Interviewer: How does a binder grip a surface where exposed aromatic and aliphatic side chains sit among charges of both signs? That is the problem posed by this ABC transporter domain-containing protein from Flavobacteriales.

The target is: MTPNSCLLARNLSFSFGENPAIQEISVEFTRGKITGIMGPNGSGKSTLLKCLSGIIEPHSGDVLAFDGLLSDFQEKISYIPQKEKIDWDFPITVKDLVRTSLYKSLKWYERFSAELIRLSDQAIQTMGLEGFENKQIGQLSGGQQQRAFLARALASNAEVFLLDEPFTGLDAKATEDLISILKKIRDDGKSVIVVHHDFSNAALFLDEIILLKTTVLKFGSANEVINSPELRRAFGFPGMGQMH

The starting 71-residue minibinder is: MTKQLKKELNAIIEYFDKRLDKLNEDQRKIFFEHKKIVLATDENDDTEETIILLENIKYSLKDIWMQLQLQ

Computed backbone of the complex, before any changes:
């Protein structure tokens, strides 16, 4: 694992029963980049992201984070699930959602310190949610909901942001705003890994792409992967490679 | 105050009572321990110790909810 790496996947495999989702995945994620995991439906994108985040334990292989074990760096890695998988009816406000990232550092007799409260409030403000702190999370727009989870990750001082299809259901303006936020996170030296399905906007914000179909078909800069024969073969677009 | 904290906690308890099958064994143990404390707490007990305890229970239960969302 190089000094510039945030995550290293080594021969990761995971199956749902007899159905392989990912097989022998070996990839190294560079710090300070936005990396997309892309591929056809059923290619194992979300499974790979969950293995990288530590939510799923792979059947074989392992994940290293920074200079050691994933388990030693778990607080630096934040997984943000698909918005559609969240139970938005839970009685939790934006403020309390963000503070769940900070609670585990407290003893049972402690309150949040003034510094932790300041970090929480600043993360909310940074994500454009000032004034929404006391709103129940289901009362937010889809774009605001996504930014609330990003605020939670930011408040915990996450170094790696793992997002599962974060643009689904967003209108064009909300999508542009979210892309701008992800670029700002990257430009601040953080790392972003995104499961993404829309190739039409991939080059606007992705630095690198992992093209996945159970195995890694191609990994490189966004432009290299978008223009690759591997992408054309994976999606059945025979004329696409001729446009190079 | 404790009365408002118990009101908020009772809403969370109701949410989990309807969804016990979603909790793993460790989560259920924590939930039932917290529920017992909340129900036994006097809503008029506004001591700092009681308020801090209930606030910590609140975030503990909200963290269990967060764990369910990450699955």
């Amino acid at each position: 694992m190089t000094p510039n790496s945030c995550l290293l996947a080594r021969n990761l495999s995971f199956s749902f029963g007899e159905n392989p989702a990912i097989q022998e995945i070996s990839v190294e994620f560079t710090r300070g980049k936005i990396t997309g995991i892309m591929g056809p439906n059923g290619s194992g994108k979300s499974t790979l992201l969950k293995c990288l985040s530590g939510i799923i334990e792979p059947h074989s292989g392992d994940v290293l984070a920074f200079d050691g074990l994933l388990s030693d760096f778990q607080e630096k890695i934040s997984y943000i699930p698909q918005k559609e998988k969240i139970d938005w009816d839970f009685p939790i406000t934006v403020k309390d959602l963000v503070r769940t990232s900070l609670y585990k550092s407290l003893k049972w007799y402690e309150r949040f310190s003034a510094e932790l409260i300041r970090l929480s409030d600043q993360a909310i403000q940074t994500m454009g949610l000032e004034g929404f702190e006391n709103k129940q999370i289901g009362q937010l727009s889809g774009g605001q909901q996504q930014r609330a989870f990003l605020a939670r990750a930011l408040a915990s001082n996450a170094e790696v942001f793992l997002l599962d299809e974060p643009f689904t259901g967003l209108d064009a303006k909300a999508t542009e705003d979210l892309i701008s936020i992800l670029k700002k996170i990257r430009d601040d030296g953080k790392s972003v890994i995104v499961v993404h399905h829309d190739f039409s906007n991939a080059a606007l914000f992705l630095d690198e792409i992992i093209l996945l179909k159970t195995t890694v078909l191609k990994f490189g800069s966004a432009n290299e992967v978008i223009n690759s024969p591997e992408l054309r073969r994976a999606f059945g677009f025979p004329g696409m490679g001729q446009m190079h | 105050m404790t009365k408002q904290l118990k009101k908020e906690l009772n809403a969370i308890i109701e949410y989990f009572d309807k969804r016990l099958d979603k909790l793993n064994e460790d989560q259920r143990k924590i939930f039932f321990e917290h529920k017992k404390i909340v129900l036994a707490t006097d809503e008029n007990d506004d001591t700092e110790e009681t308020i801090i305890l209930l606030e910590n229970i609140k975030y503990s239960l909200k963290d269990i909810w967060m764990q369910l969302q990450l699955q």

Designer: It has to cover the greasy patches while leaving nearby charges paired or in water. All structures and binding outcomes here are computational estimates, and none has been measured.

Interviewer: With the starting design as the baseline, what do Y15L, Y59E and D63T do?

Designer: Together they are predicted to be damaging. In the binder's first helix, Leu15 loses tyrosine's hydrogen bond to target Asp87. In its third, Glu59 puts a like charge beside target Asp96, and Thr63 drops a salt bridge to target Lys104. Any of these could contribute.

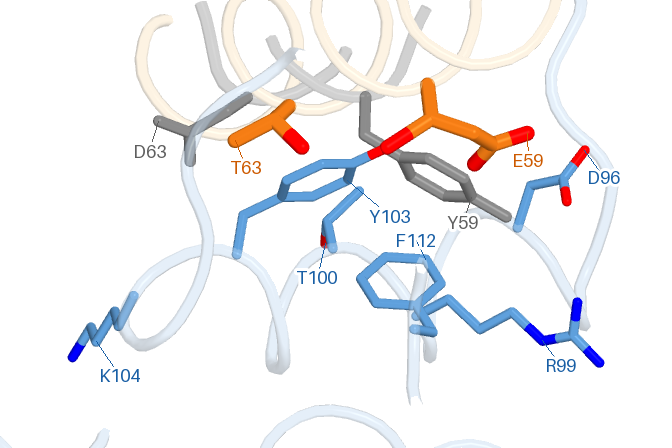
Y59E and D63T near target Asp96, Tyr103 and Lys104, with old side chains gray, new ones orange and target residues blue. The close-ups each come from a single predicted structure, whose polar contacts are dashed; the description keeps to bonds found in a majority of the models.

Interviewer: What about Q71S, at the binder's tip?

Designer: It is predicted to be neutral. Glutamine only grazes target Lys50 and Ile55, so serine's lack of lasting contact probably costs little.

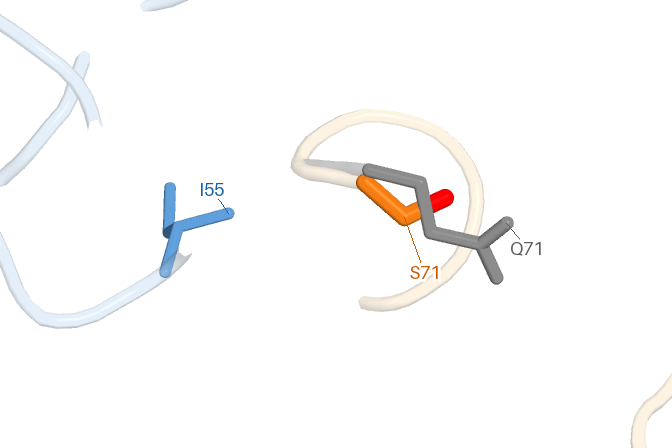
Q71S beside target Ile55.

Interviewer: And N56R, in the third helix?

Designer: That change is predicted to be tolerated, without gain. Arginine stays against target Tyr103 and Trp108 and reaches Leu106, while its hydrogen bonds to the target backbone shift from Trp108 and Glu110 to Leu106 and Lys107. It looks like an even trade.

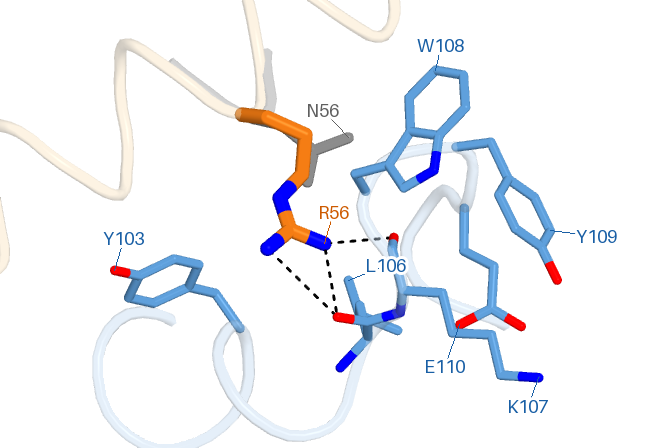
N56R with target Tyr103 and the Leu106 to Glu110 stretch.

Interviewer: Suppose E55D, S60Y and M66E come together?

Designer: The prediction is neutral. Asp55 loses the salt bridge to target Arg111, and Tyr60 leaves target Tyr103. Glu66 exchanges methionine's packing against target Phe149 and Arg152 for a salt bridge to that arginine, which may compensate.

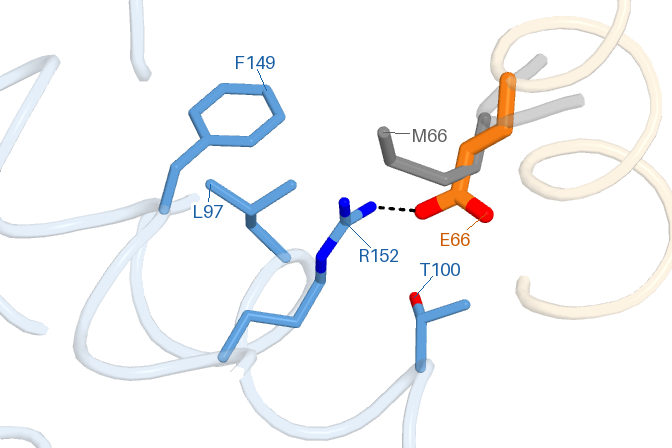
M66E near target Phe149 and Arg152.

Interviewer: How does S60A fare?

Designer: It is predicted to be neutral too. Alanine rests against target Tyr103 as serine does, suggesting that the hydroxyl is dispensable.

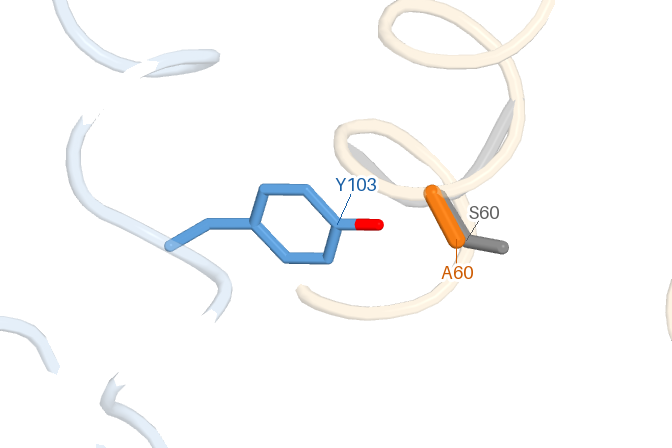
S60A beside target Tyr103.

Interviewer: What happens with Q71V?

Designer: Valine is predicted to be tolerated, with no advantage. It merely brushes target Lys50, so the binder's tip remains peripheral.

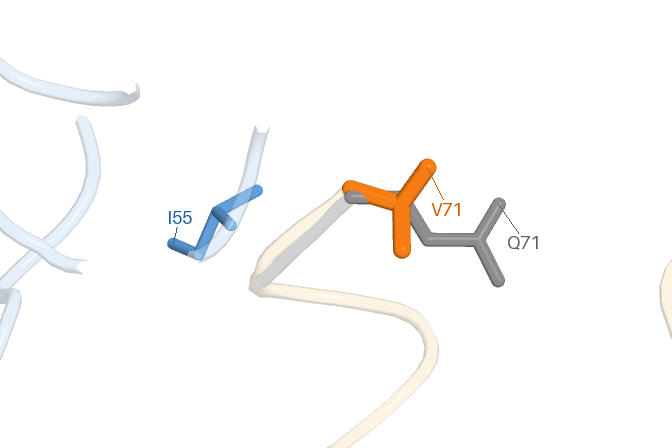
Q71V beside target Ile55.

Interviewer: And next door, L70A?

Designer: This mutant is predicted to be neutral. Leucine lies against target Tyr79 and Pro81, whereas alanine meets Tyr79 and Ile55. A large side chain seems unnecessary here.

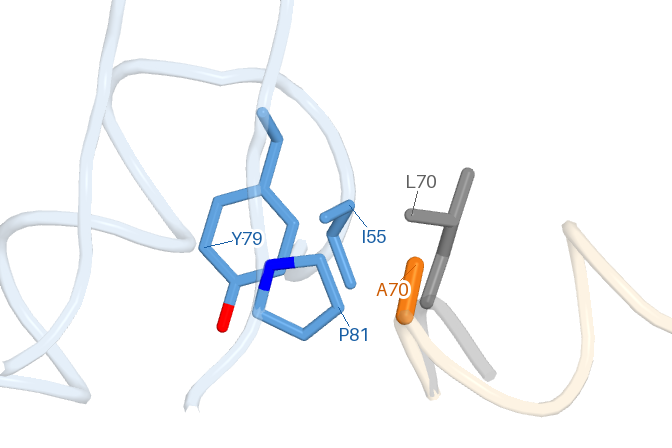
L70A among target Ile55, Tyr79 and Pro81.

Interviewer: What does Q69K do?

Designer: It is predicted to be strongly deleterious. Binder Gln69 nestles against target Ile86 and hydrogen-bonds to the backbone of Asp87. Lysine only skims both, and its charge may be unwelcome near target Lys85.

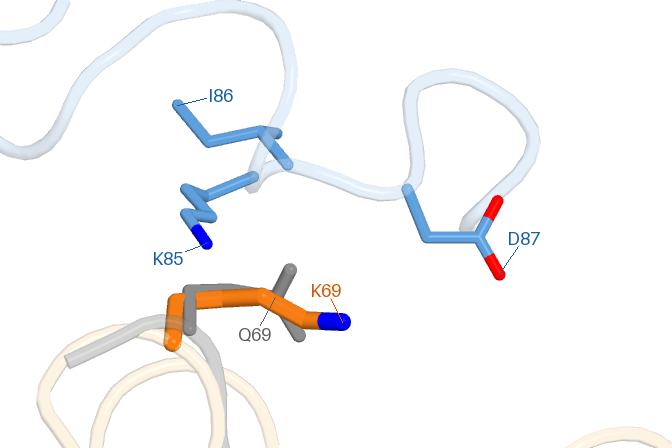
Q69K with target Lys85, Ile86 and Asp87.

Interviewer: How about N56R, Y59F and Q69M together?

Designer: The combination is predicted to be neutral. Arg56 again bonds to the target's loop backbone, while Phe59 gives up the hydrogen bond to target Asp96. Met69 loses glutamine's backbone bond but touches target Pro81, Ile86 and Phe149, so nonpolar contact may substitute.

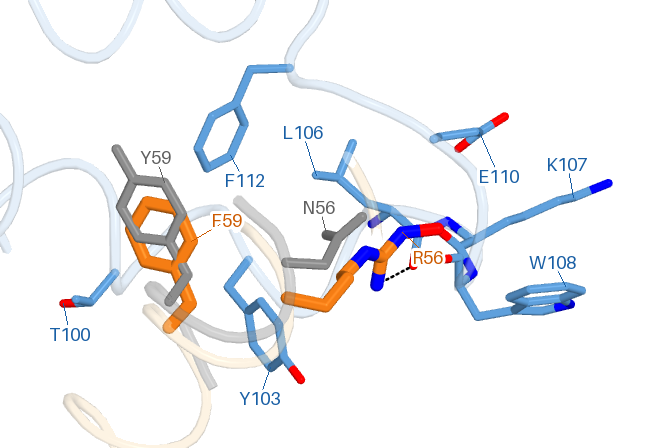
N56R and Y59F near target Thr100, Tyr103 and Trp108.

Interviewer: And Q69S alone?

Designer: Serine is predicted to be tolerated, level with the baseline. It keeps contact with target Ile86, and binder Trp65 now bonds to the backbone of target Asp87. Losing glutamine's hydrogen bond therefore seems insufficient to explain the lysine result.

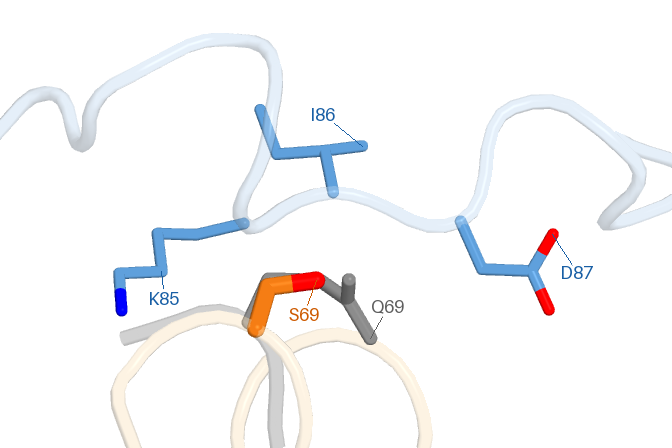
Q69S with target Lys85, Ile86 and Asp87.

Interviewer: What comes of F16V, E48W and M66Q?

Designer: They are predicted to be severely damaging. In the baseline, binder Phe16 touches target Phe90, Met66 meets target Phe149 and Arg152, and Glu48 hardly reaches target Arg111. The mutant cannot be placed reliably on the target, so there are no new contacts to explain the loss.

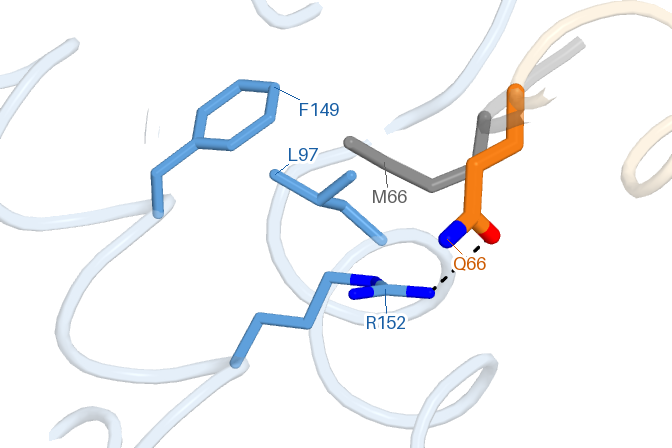
M66Q with target Leu97, Phe149 and Arg152.

Interviewer: What about N56Y?

Designer: It is predicted to be beneficial, and this mutant becomes the baseline. Tyrosine gives up asparagine's backbone hydrogen bonds and lies against target Tyr103, Lys107 and Trp108, an aromatic neighborhood that plausibly suits a ring. Binder Asp63 also gains a hydrogen bond to target Tyr103, and target Arg111 switches its salt bridge from binder Glu55 to Glu48.

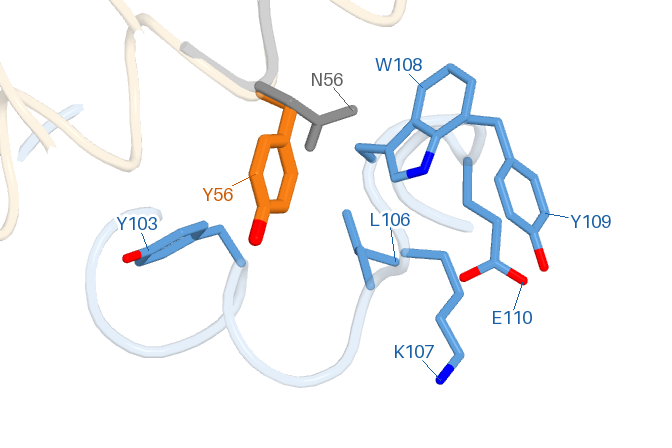
N56Y among target Tyr103, Lys107 and Trp108.

Interviewer: With Tyr56 in place, what does W65M do?

Designer: The change is predicted to be highly deleterious. Tryptophan spans target Ile86, Phe90, Ile92 and Ile137, and methionine retains only Phe90. Binder Ile12 and Phe16 also lose hold of target Phe90, suggesting that the broad indole helps seat both helices.

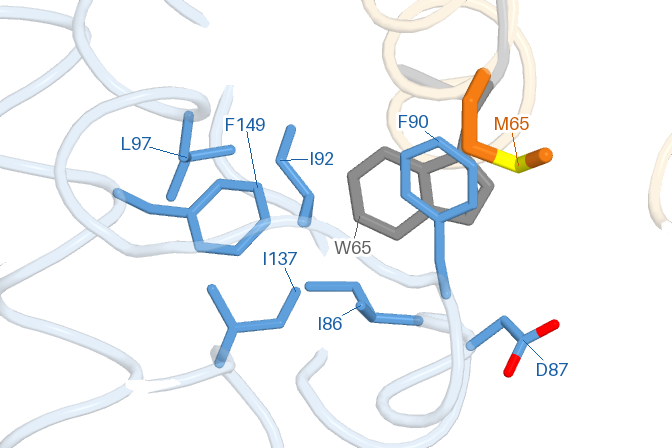
W65M among target Ile86, Phe90, Ile92 and Ile137.

Interviewer: And D63W?

Designer: That is predicted to be neutral. Aspartate's salt bridges to target Lys104 and Arg152 go, as does its hydrogen bond to Tyr103. Tryptophan leans on target Tyr103 and Lys104 instead, perhaps covering enough surface to break even.

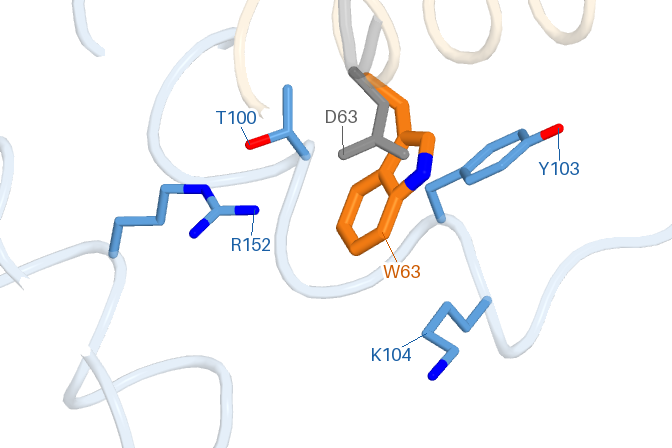
D63W near target Tyr103, Lys104 and Arg152.

Interviewer: How do I12Y, Y59V and D63I fare?

Designer: They are predicted to be tolerated, leaving the baseline as it is. Tyr12 adds target Pro91 to its Phe90 contact. Val59 and Ile63 keep only target Tyr103, shedding their predecessors' polar bonds. Extra contact from the first helix may offset those losses.

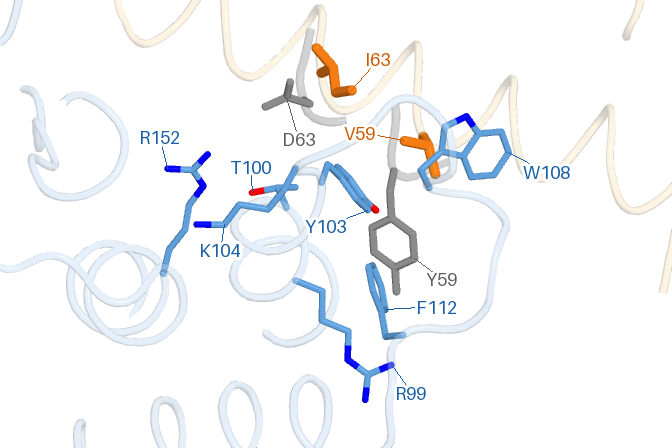
Y59V and D63I near target Tyr103, Lys104 and Phe112.

Interviewer: What about Y59R, K62E and Q67E?

Designer: This set is predicted to be advantageous, and all three join the baseline. Arg59 leaves target Asp96, lies along Tyr103 and Leu106, and hydrogen-bonds to the backbone of Lys107 and Trp108. Binder Glu62 stays against target Phe90 and Ile92 and bonds to Tyr103, although a like charge now replaces lysine's salt bridge to Asp96. Binder Glu67, like the glutamine before it, makes no stable contact. The new hydrogen bonds may outweigh the repulsion, but no single change can take the credit.

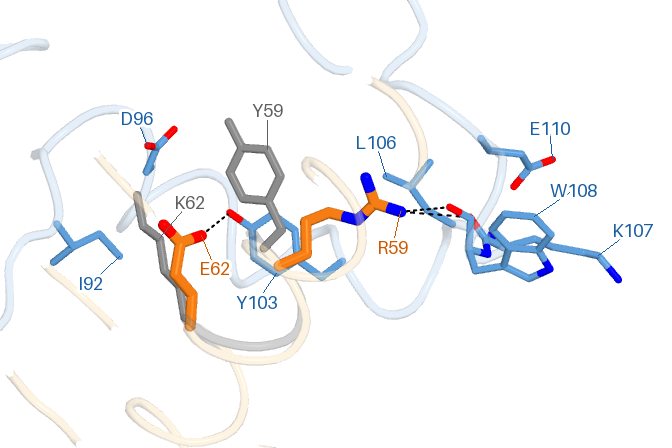
Y59R and K62E with target Asp96, Tyr103, Lys107 and Trp108.

Interviewer: From there, what do F16Y, R59I and M66R do?

Designer: They are predicted to be very damaging. Tyr16 still touches target Phe90, but Ile59 cannot make arginine's bonds to the target backbone. Arg66 loses target Phe149 and brings positive charge beside target Arg152. The lost bonds and the repulsion are both plausible causes.

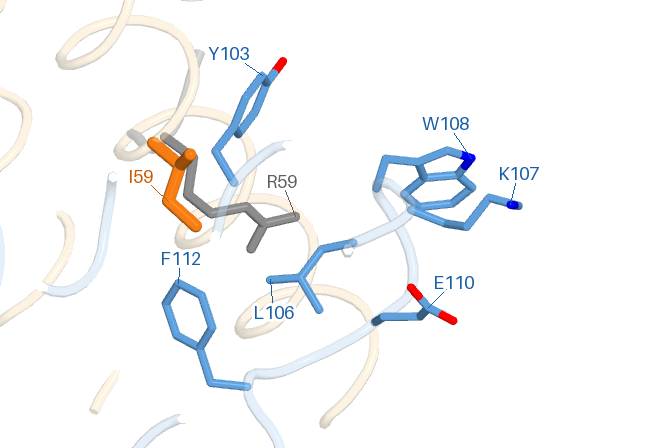
R59I near target Tyr103, Lys107, Trp108 and Phe112.

Interviewer: Which design comes out best overall?

Designer: The one carrying N56Y, Y59R, K62E and Q67E, which is predicted to bind far better than the start.

Its sequence is: MTKQLKKELNAIIEYFDKRLDKLNEDQRKIFFEHKKIVLATDENDDTEETIILLEYIKRSLEDIWMELQLQ

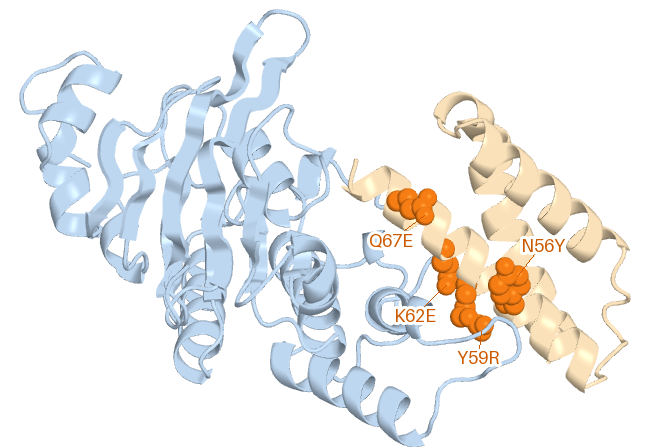
The final complex, with the target pale blue, the binder pale orange and side chains that differ from the start as orange spheres.

Interviewer: So what does this target want from a binder?

Designer: The predictions favor a large aromatic anchor, Trp65, in the hydrophobic patch around target Phe90, with binder Ile12, Tyr15 and Phe16 alongside. Binder Tyr15 and Arg19 supply polar partners for target Asp87. Near target Tyr103 and Trp108, they favor tyrosine at binder position 56 and, as a set with Glu67, the hydrogen-bonding Arg59 and Glu62.

Binder position 69 accepts uncharged glutamine, serine or, in combination, methionine, all touching target Ile86. Position 66 suits methionine, with glutamate tolerated in one combination, while positions 60, 63, 70 and 71 look permissive. The clearest things to avoid are methionine at 65 and lysine at 69. Glutamate at 59 and arginine at 66, each facing a like charge, are also suspect, though only from mutants with several changes.